The nanobody in this study covered a patch of a helix-turn-helix transcriptional regulator from Morganella morganii, made up of a helix bearing an exposed tryptophan, the short loop after it, and parts of neighbouring helices. All structures and outcomes described here were computed, and none has been tested experimentally.

Target sequence: MKLKDSELNARIGNKIKEIRTTLDMTEDQLAWEVGASVKDISQYESGIMPIPVDTFFLISRVLNVSVIELLSDYFSNSGSEHTLTH

Starting nanobody: EVQLVESGGGLVQPGGSLRLSCAASGRTFGVKQFGWFRQAPGKGRELVASINTGDDSPYYPDSVEGRFTISRDNAKRMVYLQMNSLRAEDTAVYYCAALSDSPDYPFQSYWGQGTQVTVSS

Modelled complex:
């Protein structure tokens, strides 16, 4: 029933964690920058809780990446394996 | 629009204590959080305490939990960091920070110039 939402949240959360750790930024620092609790950031990154839209855009700004990049793993895995004839 | 000035840094022996102060001025009515960050040479900046201005709830990472205490005196516009049981690994420049909400720039961080804390025997 909510499997697609769970997969979306997990893909986004993993991408956020990947980019954040590449920047040597802790969860505490990201939480500070977006005005969220550290618990909320941890839950977003693990995929347990969906990210509010305004928080999602703030995260993209803080990490200096586009929203499209944050979504890239989900779209790549959910249907971007199309034929080369596309 | 928020100015922050730290004081109280210095040299202290392991196991000792220091109290850092941060004087806030300017448009402080919009500040949502105050915090203390530290940066050791060759390392990134690390949050060590924060306090929410709405309910004064503090946050501490595990590395300082039980040893550091953040507090505010709103009437004096002061933020404090009480540091106890100091260790050599606490040696860093400590920065006061404010996260402010404004109509033009949501969630903008303001930083002080830093105060050095050195823990050495």
């Amino acid at each position: 029933m909510k499997l697609k939402d769970s997969e979306l949240n997990a893909r986004i959360g993993n991408k956020i964690k990947e980019i954040r750790t590449t920047l040597d930024m802790t969860e505490d620092q990201l939480a500070w920058e977006v005005g969220a609790s550290v618990k909320d950031i941890s839950q977003y990154e693990s995929g347990i809780m969906p990210i509010p839209v305004d928080t999602f855009f703030l995260i993209s700004r803080v990490l200096n990446v586009s929203v499209i990049e944050l979504l890239s793993d989900y779209f790549s895995n959910s249907g971007s394996e199309h034929t080369l004839t596309h | 629009e928020v100015q922050l000035v730290e004081s109280g840094g210095g040299l202290v022996q392991p196991g000792g204590s220091l109290r850092l102060s941060c004087a806030a001025s300017g448009r402080t009515f919009g500040v949502k959080q105050f915090g203390w960050f530290r940066q050791a040479p060759g390392k990134g900046r690390e949050l060590v305490a924060s306090i929410n201005t709405g309910d004064d709830s503090p946050y501490y990472p595990d590395s300082v939990e039980g040893r550091f205490t953040i507090s505010r005196d709103n009437a004096k516009r002061m933020v404090y960091l009480q540091m106890n049981s100091l260790r050599a690994e606490d040696t860093a420049v400590y920065y006061c920070a404010a996260l402010s909400d404004s109509p033009d720039y949501p969630f903008q961080s303001y930083w002080g110039q830093g105060t050095q804390v050195t823990v050495s025997s």

Residues are numbered sequentially along each chain, not by an antibody scheme. Mutations always belong to the nanobody, and target residues are identified as such.

At the start, the nanobody surrounded target Trp32 with Gln33 from CDR1, Phe37 from the framework, Ser50 from CDR2, and Ala97, Leu99 and Ser109 from CDR3. On one side, its Leu47 and Tyr59 lay against target Asp28, and Arg45 made a backbone hydrogen bond with target Gln29. On the other, its Pro106 and Phe107 reached target Val34, Leu58 and Arg61. Each variant was compared with the best design so far, called the reference.

## Variant 1

Phe34Leu in CDR1, with Ala97Gly, Leu99Ser and Ser109Thr in CDR3, was disfavored by the calculation. All four original residues had bordered target Trp32, although Phe34 only grazed it. The variant could not be placed reliably on the target. Shrinking Ala97 and Leu99 may have removed nonpolar surface that the indole ring needed, but no single mutation can be blamed.

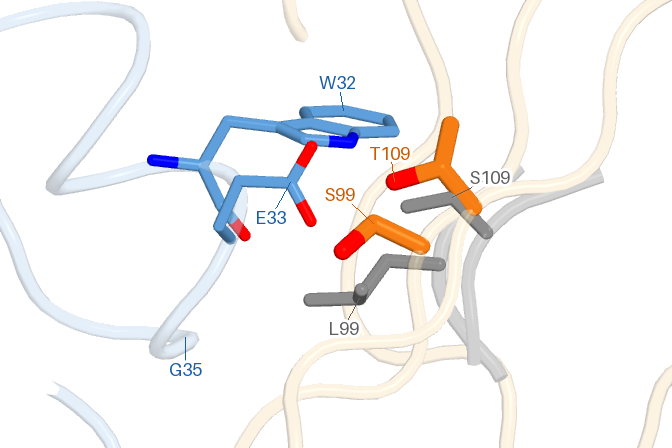
Leu99Ser and Ser109Thr, laid onto the reference pose near target Trp32, Glu33 and Gly35, with old side chains gray, new ones orange and target residues blue. These views use one predicted model apiece and draw its polar contacts as dashes; the discussion ignores those that don't recur across predictions.

## Variant 2

The combination of Gly35Thr, Tyr59Arg, Ala98Asn and Phe107Val was predicted to bind more weakly. Tyr59 had rested against target Asp28 and Val38, and Phe107 against target Val34 and Leu58, while the nanobody's Gly35 and Ala98 lay at the edge of target Trp32. No dependable pose emerged, perhaps because both flanks lost an aromatic ring at once.

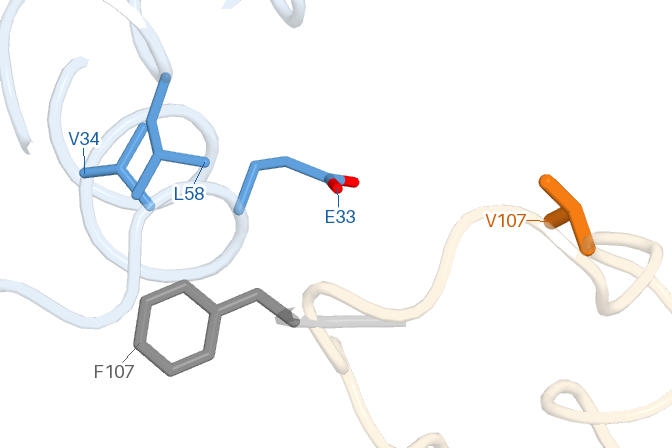
Phe107Val on the reference pose, beside target Glu33, Val34 and Leu58.

## Variant 3

On its own, Tyr59Phe in CDR2 was predicted to impair binding. Phenylalanine kept the ring that had lain against target Asp28 and Val38, yet the binding position became uncertain. Since only the hydroxyl was removed, that group probably mattered near the acidic aspartate, although packing contacts alone did not explain the result.

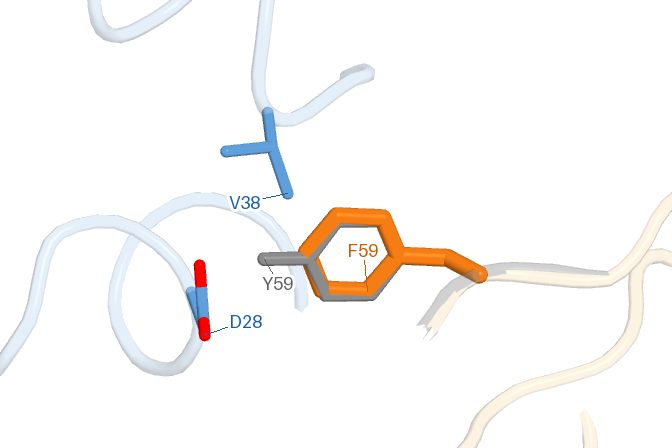
Tyr59Phe on the reference pose, with target Asp28 and Val38.

## Variant 4

For Gln33Asn, Phe34Leu, Ser50Ala and Tyr59Phe together, the predicted effect was negative. The first three trimmed side chains around target Trp32, and the fourth again removed the hydroxyl near target Asp28. The model found no convincing arrangement. Because Tyr59Phe had been unfavorable alone, little could be learned about the other three.

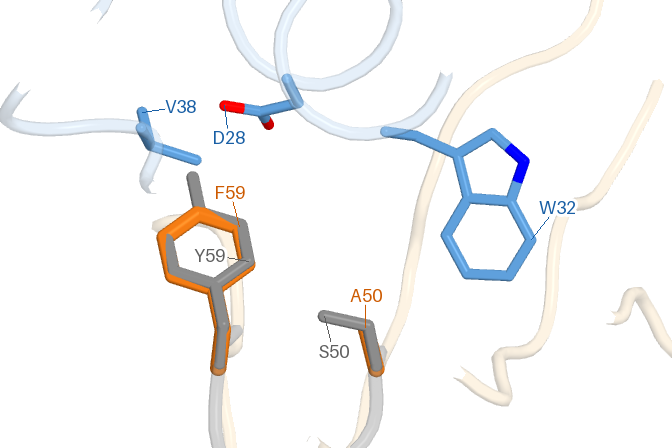
Tyr59Phe and Ser50Ala overlaid on the reference pose near target Asp28, Trp32 and Val38.

## Variant 5

The single CDR3 mutation Leu99Val was predicted to be harmful. Leucine had pressed against target Trp32, and with valine the complex was no longer modelled with confidence. Valine is also nonpolar, but it is shorter and branches next to the backbone, so reach and shape probably counted here as well as hydrophobicity.

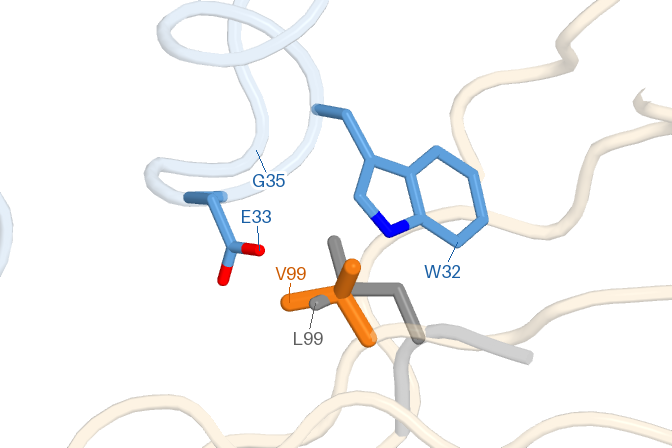
Leu99Val beside target Trp32, Glu33 and Gly35.

## Variant 6

The calculation disfavored Ser50Phe and Tyr59His in CDR2 combined with Pro106Gln and Phe107Val in CDR3. The pose was left unresolved. A bulky ring at position 50 may have crowded target Trp32, while valine offered target Val34 and Leu58 less surface. The residue facing target Asp28 had changed too, as had Pro106, whose backbone had hydrogen-bonded to target Arg61.

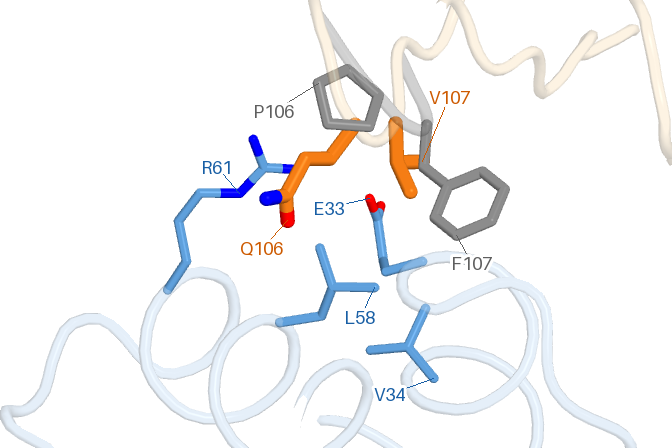
Phe107Val and Pro106Gln placed on the reference pose near target Val34, Leu58 and Arg61.

## Variant 7

With Ser109Thr alone, in CDR3, the nanobody was predicted to bind much more tightly. Serine had hydrogen-bonded to target Trp32. Threonine kept that bond and also packed against the tryptophan, so its extra methyl group probably added nonpolar contact without sacrificing the polar one. The same mutation had been part of variant 1, a reminder that a group's outcome need not describe each member. This design became the reference.

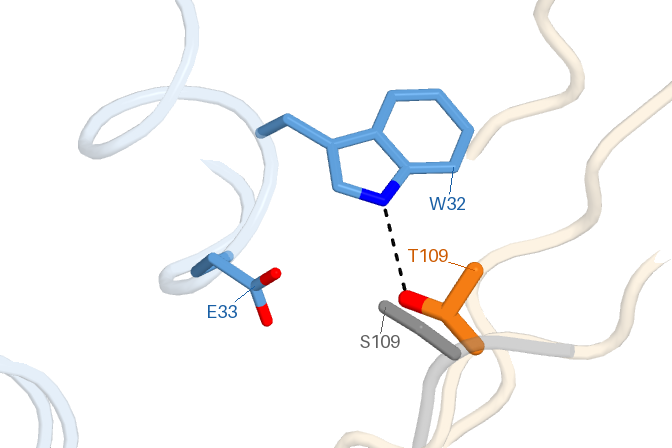
Ser109Thr next to target Trp32 and Glu33.

## Variant 8

Gly35Ala, Tyr59Asn, Ala98Ser and Leu99Phe were together predicted to weaken binding. The nanobody adopted a different pose. In the new reference, Tyr59 had hydrogen-bonded to target Asp28 as well as packing there, whereas Asn59 lay against target Arg61. Phe99 met target Val53 and Phe57 instead of Trp32, and the nanobody's Ala35 and Ser98 made no lasting contact. The new hydrophobic contacts apparently did not make up for those lost.

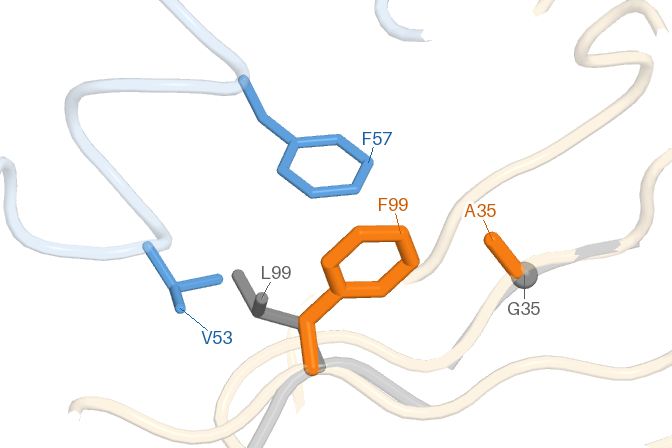
Leu99Phe and Gly35Ala with target Val53 and Phe57, the old nanobody laid onto the new pose.

## Variant 9

A strongly negative effect was predicted for Phe34Ile, Ser50Ala, Tyr59Arg and Phe107Met. Ile34 and Ala50 met target Trp32 much as their predecessors had, but the pose shifted. Arginine might have been expected to pair with target Asp28; instead it lay on target Gly35 and Ala36, hydrogen-bonding to the latter's backbone. Met107 contacted target Glu33 and Arg61 rather than the nonpolar Val34 and Leu58.

The nanobody's Pro106 lost its bond to target Arg61, and its Asp101 formed a salt bridge there. Leu47 gained a backbone hydrogen bond with target Asp28, and Leu99 reached target Glu33. These gains seemingly could not replace the original aromatic contacts.

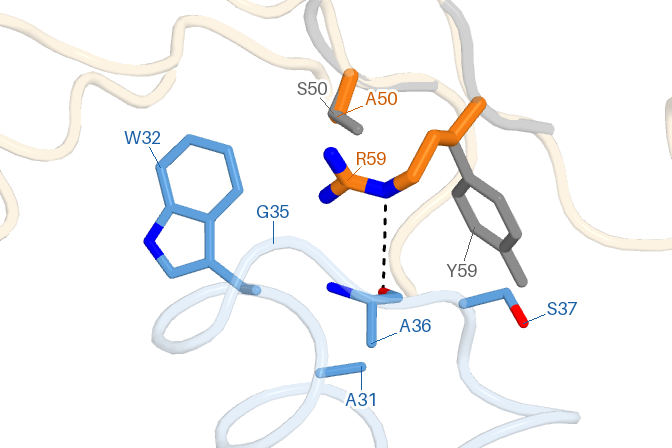
Tyr59Arg and Ser50Ala near target Trp32, Gly35 and Ala36, with the old nanobody superimposed on the new pose.

## Variant 10

Tyr105Gly in CDR3 was predicted to be harmless, leaving binding about the same. The tyrosine had made no persistent target contact, and glycine only brushed target Leu58 and Arg61. Next door, Pro106 traded its backbone hydrogen bond to target Arg61 for packing, and Phe107 reached target Gly35. The ring at position 105 thus seemed dispensable, but the reference was unchanged.

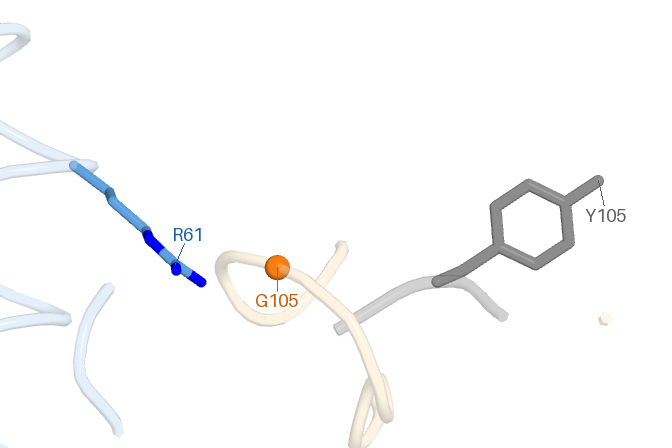
Tyr105Gly near target Arg61, with the old nanobody laid onto the new pose.

## Variant 11

Ser50Ile, Ala98Tyr, Phe107Met and Thr109Tyr were heavily disfavored by the calculation. Three small residues around target Trp32 became large ones, and the ring against target Val34 and Leu58 became a flexible chain. No trustworthy pose remained. Crowding of the tryptophan and loss of the threonine's fit were both plausible causes.

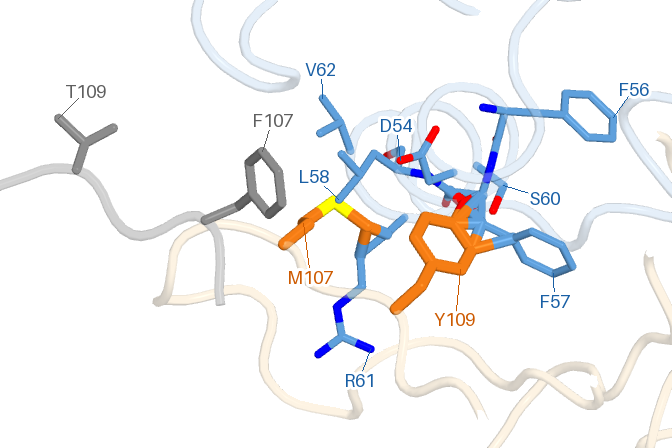
Phe107Met and Thr109Tyr, shown with target Phe57, Leu58, Arg61 and their neighbours.

## Variant 12

By itself, Phe107Ser in CDR3 was predicted to impair binding severely. The phenylalanine had covered target Val34 and Leu58, and without it the nanobody had no well-defined position. A small polar side chain presumably left this hydrophobic patch exposed. Changes at position 107 may therefore have contributed to the outcomes of variants 2, 6, 9 and 11.

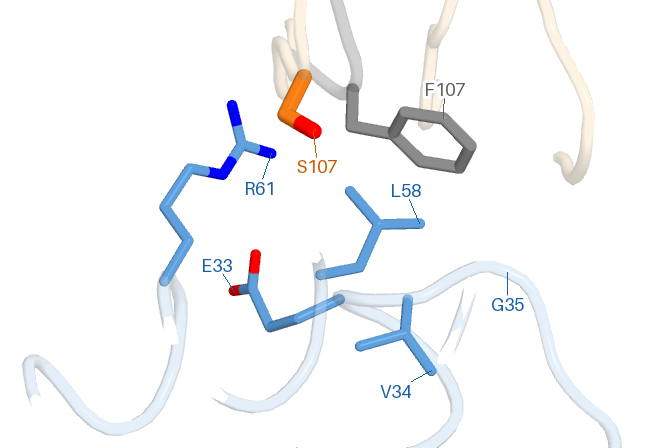
Phe107Ser on the reference pose, facing target Val34, Leu58 and Arg61.

## Variant 13

The variant carrying Phe34Tyr, Gly35Lys, Ser50Asn and Ala97Gln was predicted to bind far more weakly. Each mutation put a larger, more polar residue close to target Trp32, and the model could not settle on a complex. Lysine and glutamine may have been hard to accommodate where glycine and alanine had sat, though their effects were not separated.

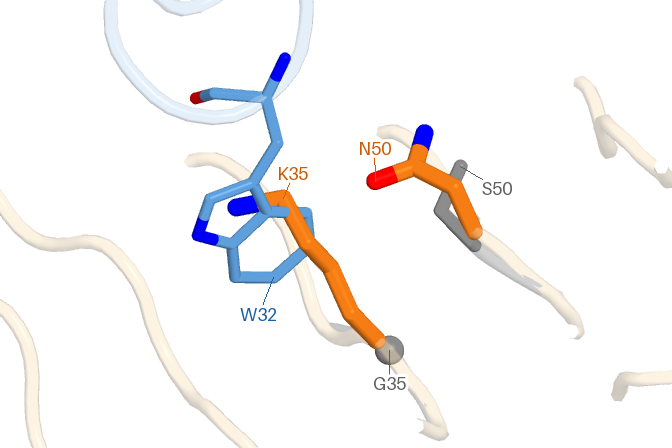
Gly35Lys and Ser50Asn overlaid on the reference pose around target Trp32.

## Variant 14

Gly35Arg, Ser50Asn, Leu99Glu and Phe107Asn had a large negative predicted effect. Charged or polar groups replaced three residues bordering target Trp32, along with the ring on target Val34 and Leu58. The placement was again unreliable. Burying such groups costs them their contact with water, and these largely nonpolar surfaces probably offered little in return.

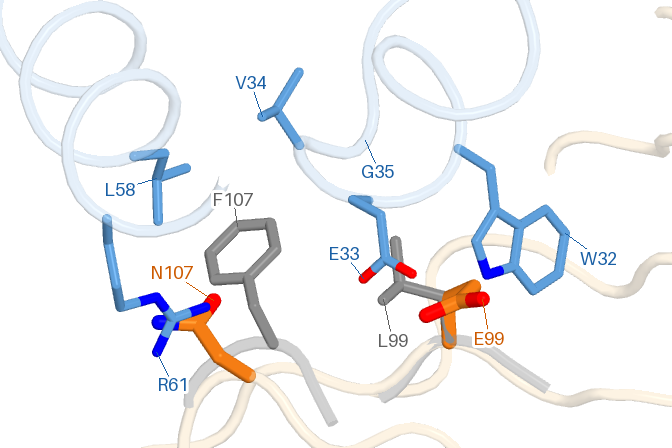
Phe107Asn and Leu99Glu on the reference pose, near target Trp32, Val34 and Leu58.

## Variant 15

Considerable harm to binding was predicted from Gln33Glu, Phe34Val, Ser50Met and Leu99Ile. All four positions had adjoined target Trp32, and no credible pose survived. Glutamate brought a charge beside the indole, and methionine needed more room than serine. Isoleucine, like valine in variant 5, branches next to the backbone and may have fitted less well than leucine.

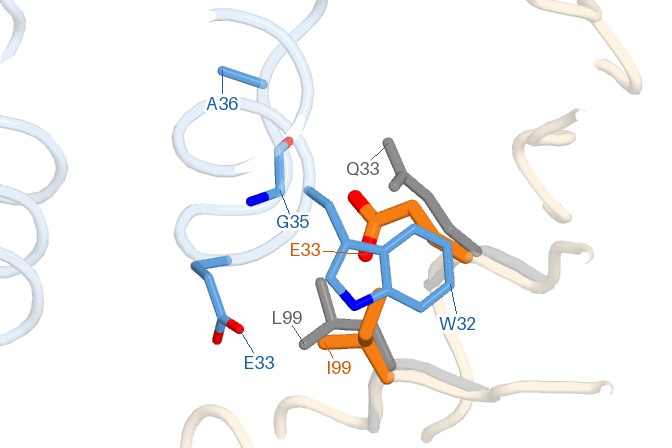
Gln33Glu and Leu99Ile placed on the reference pose beside target Trp32, Glu33, Gly35 and Ala36.

## Variant 16

The calculation strongly disfavored Phe34Val, Tyr59Trp, Leu99Val and Thr109Met. The set removed the hydroxyls that had bonded to target Asp28 and Trp32, and it repeated the valine at position 99 that had been unfavorable alone. The nanobody's position could not be established. The larger tryptophan and methionine apparently could not compensate.

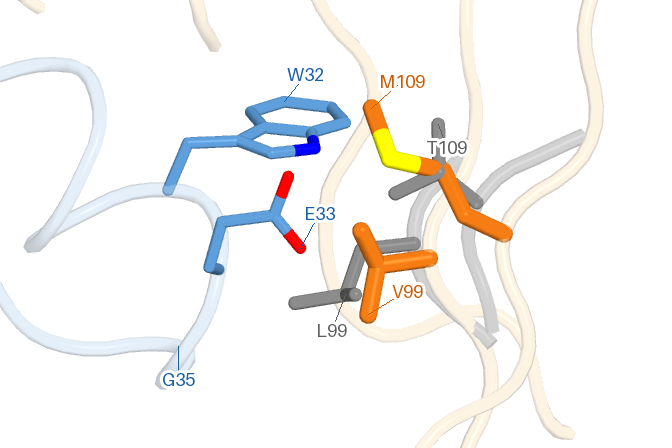
Thr109Met and Leu99Val on the reference pose, with target Trp32, Glu33 and Gly35.

## Variant 17

Lys32His in CDR1, Asn52Phe in CDR2, and Tyr105Gly and Pro106Leu in CDR3 were together predicted to improve binding. Neither Lys32 nor Asn52 had held a steady contact. Now the nanobody's His32 packed against target Gly35 and hydrogen-bonded to its backbone, while Phe52 lay on target Ser37. Leu106 packed against target Arg61 in place of proline's backbone bond, Gly105 grazed target Leu58, and Phe107 extended to target Gly35.

Rings plausibly suited the target loop because its small residues leave the backbone accessible. Tyr105Gly had been neutral alone, so the gain probably involved the other mutations, though none was isolated. All four were carried into the new reference.

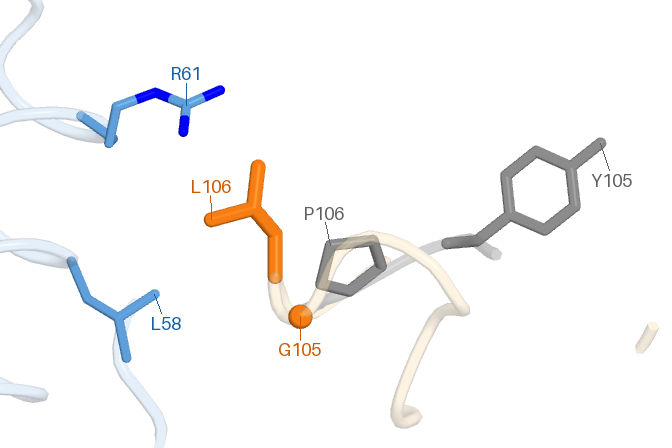
Pro106Leu and Tyr105Gly beside target Leu58 and Arg61.

## Variant 18

Binding was predicted to be much weaker with Gln33Phe, Gly35Ser, Phe52Gly and Tyr59His. In the reference, Gln33 had packed on target Trp32 and hydrogen-bonded to its backbone, a bond that a phenylalanine side chain cannot make. Serine added bulk near that tryptophan, glycine removed the ring from target Ser37, and histidine shortened the reach toward target Asp28. Any of these could have contributed to the uncertain pose that resulted.

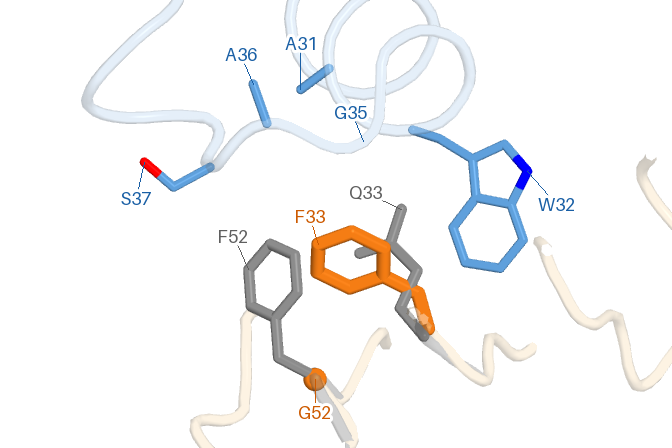
Gln33Phe and Phe52Gly laid onto the reference pose near target Trp32, Gly35, Ala36 and Ser37.

## Variant 19

Phe29Ser, Gly30Ser and Phe34Tyr in CDR1, with Asp101Arg in CDR3, were favored by the calculation. Nanobody positions 29, 30 and 101 had no stable target contact before or after, and Tyr34 only skimmed target Trp32, as phenylalanine had. The contacts did not explain the gain, though an effect on loop conformation was possible. All four mutations were kept.

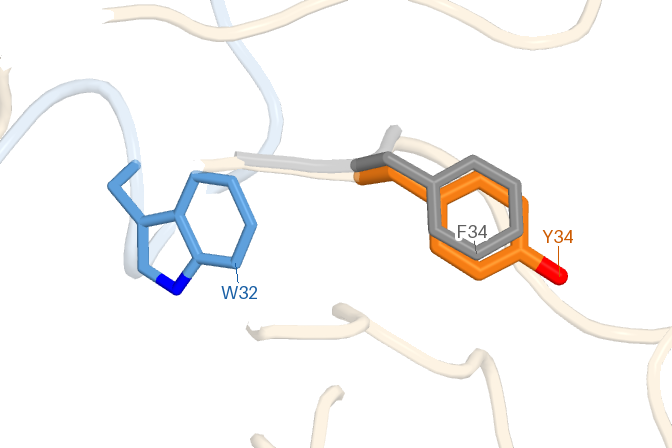
Phe34Tyr near target Trp32.

## What the target wants from a binder

Variant 19 was the best design overall, with a confidently modelled interface and much tighter predicted binding than the starting nanobody. It combined the mutations of variants 7, 17 and 19.

Final nanobody: EVQLVESGGGLVQPGGSLRLSCAASGRTSSVHQYGWFRQAPGKGRELVASIFTGDDSPYYPDSVEGRFTISRDNAKRMVYLQMNSLRAEDTAVYYCAALSRSPDGLFQTYWGQGTQVTVSS

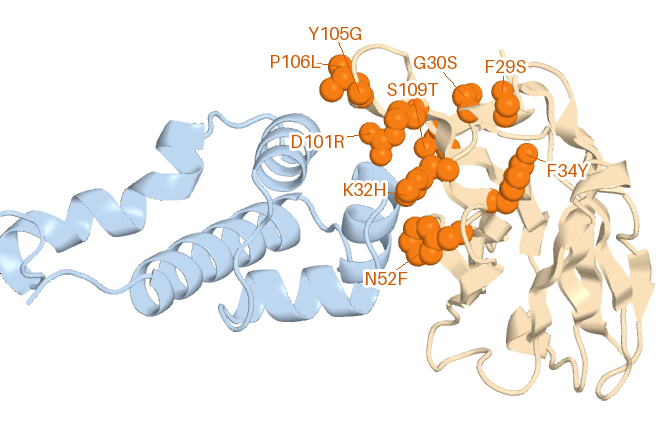
The whole final complex, with the target pale blue, the nanobody pale orange and side chains that differ from the start as orange spheres.

Above all, the predictions favored a close-fitting pocket for target Trp32, lined by the nanobody's Gln33, Phe37, Ser50, Ala97, Leu99 and Thr109. Single mutations supported leucine over valine at 99, and threonine, with both a hydroxyl and a methyl, at 109. On the flanks they favored tyrosine at 59, able to pack and hydrogen-bond at target Asp28, and a large hydrophobic ring at 107 over target Val34 and Leu58.

Further gains were predicted with the nanobody's His32 and Phe52 against the target loop from Gly35 to Ser37, and Leu106 against target Arg61, although these were tested only as a group.

The calculations argued against shortening Leu99, removing the hydroxyl of Tyr59, or making position 107 small and polar. Less directly, they discouraged bulky or charged replacements for the small residues around target Trp32.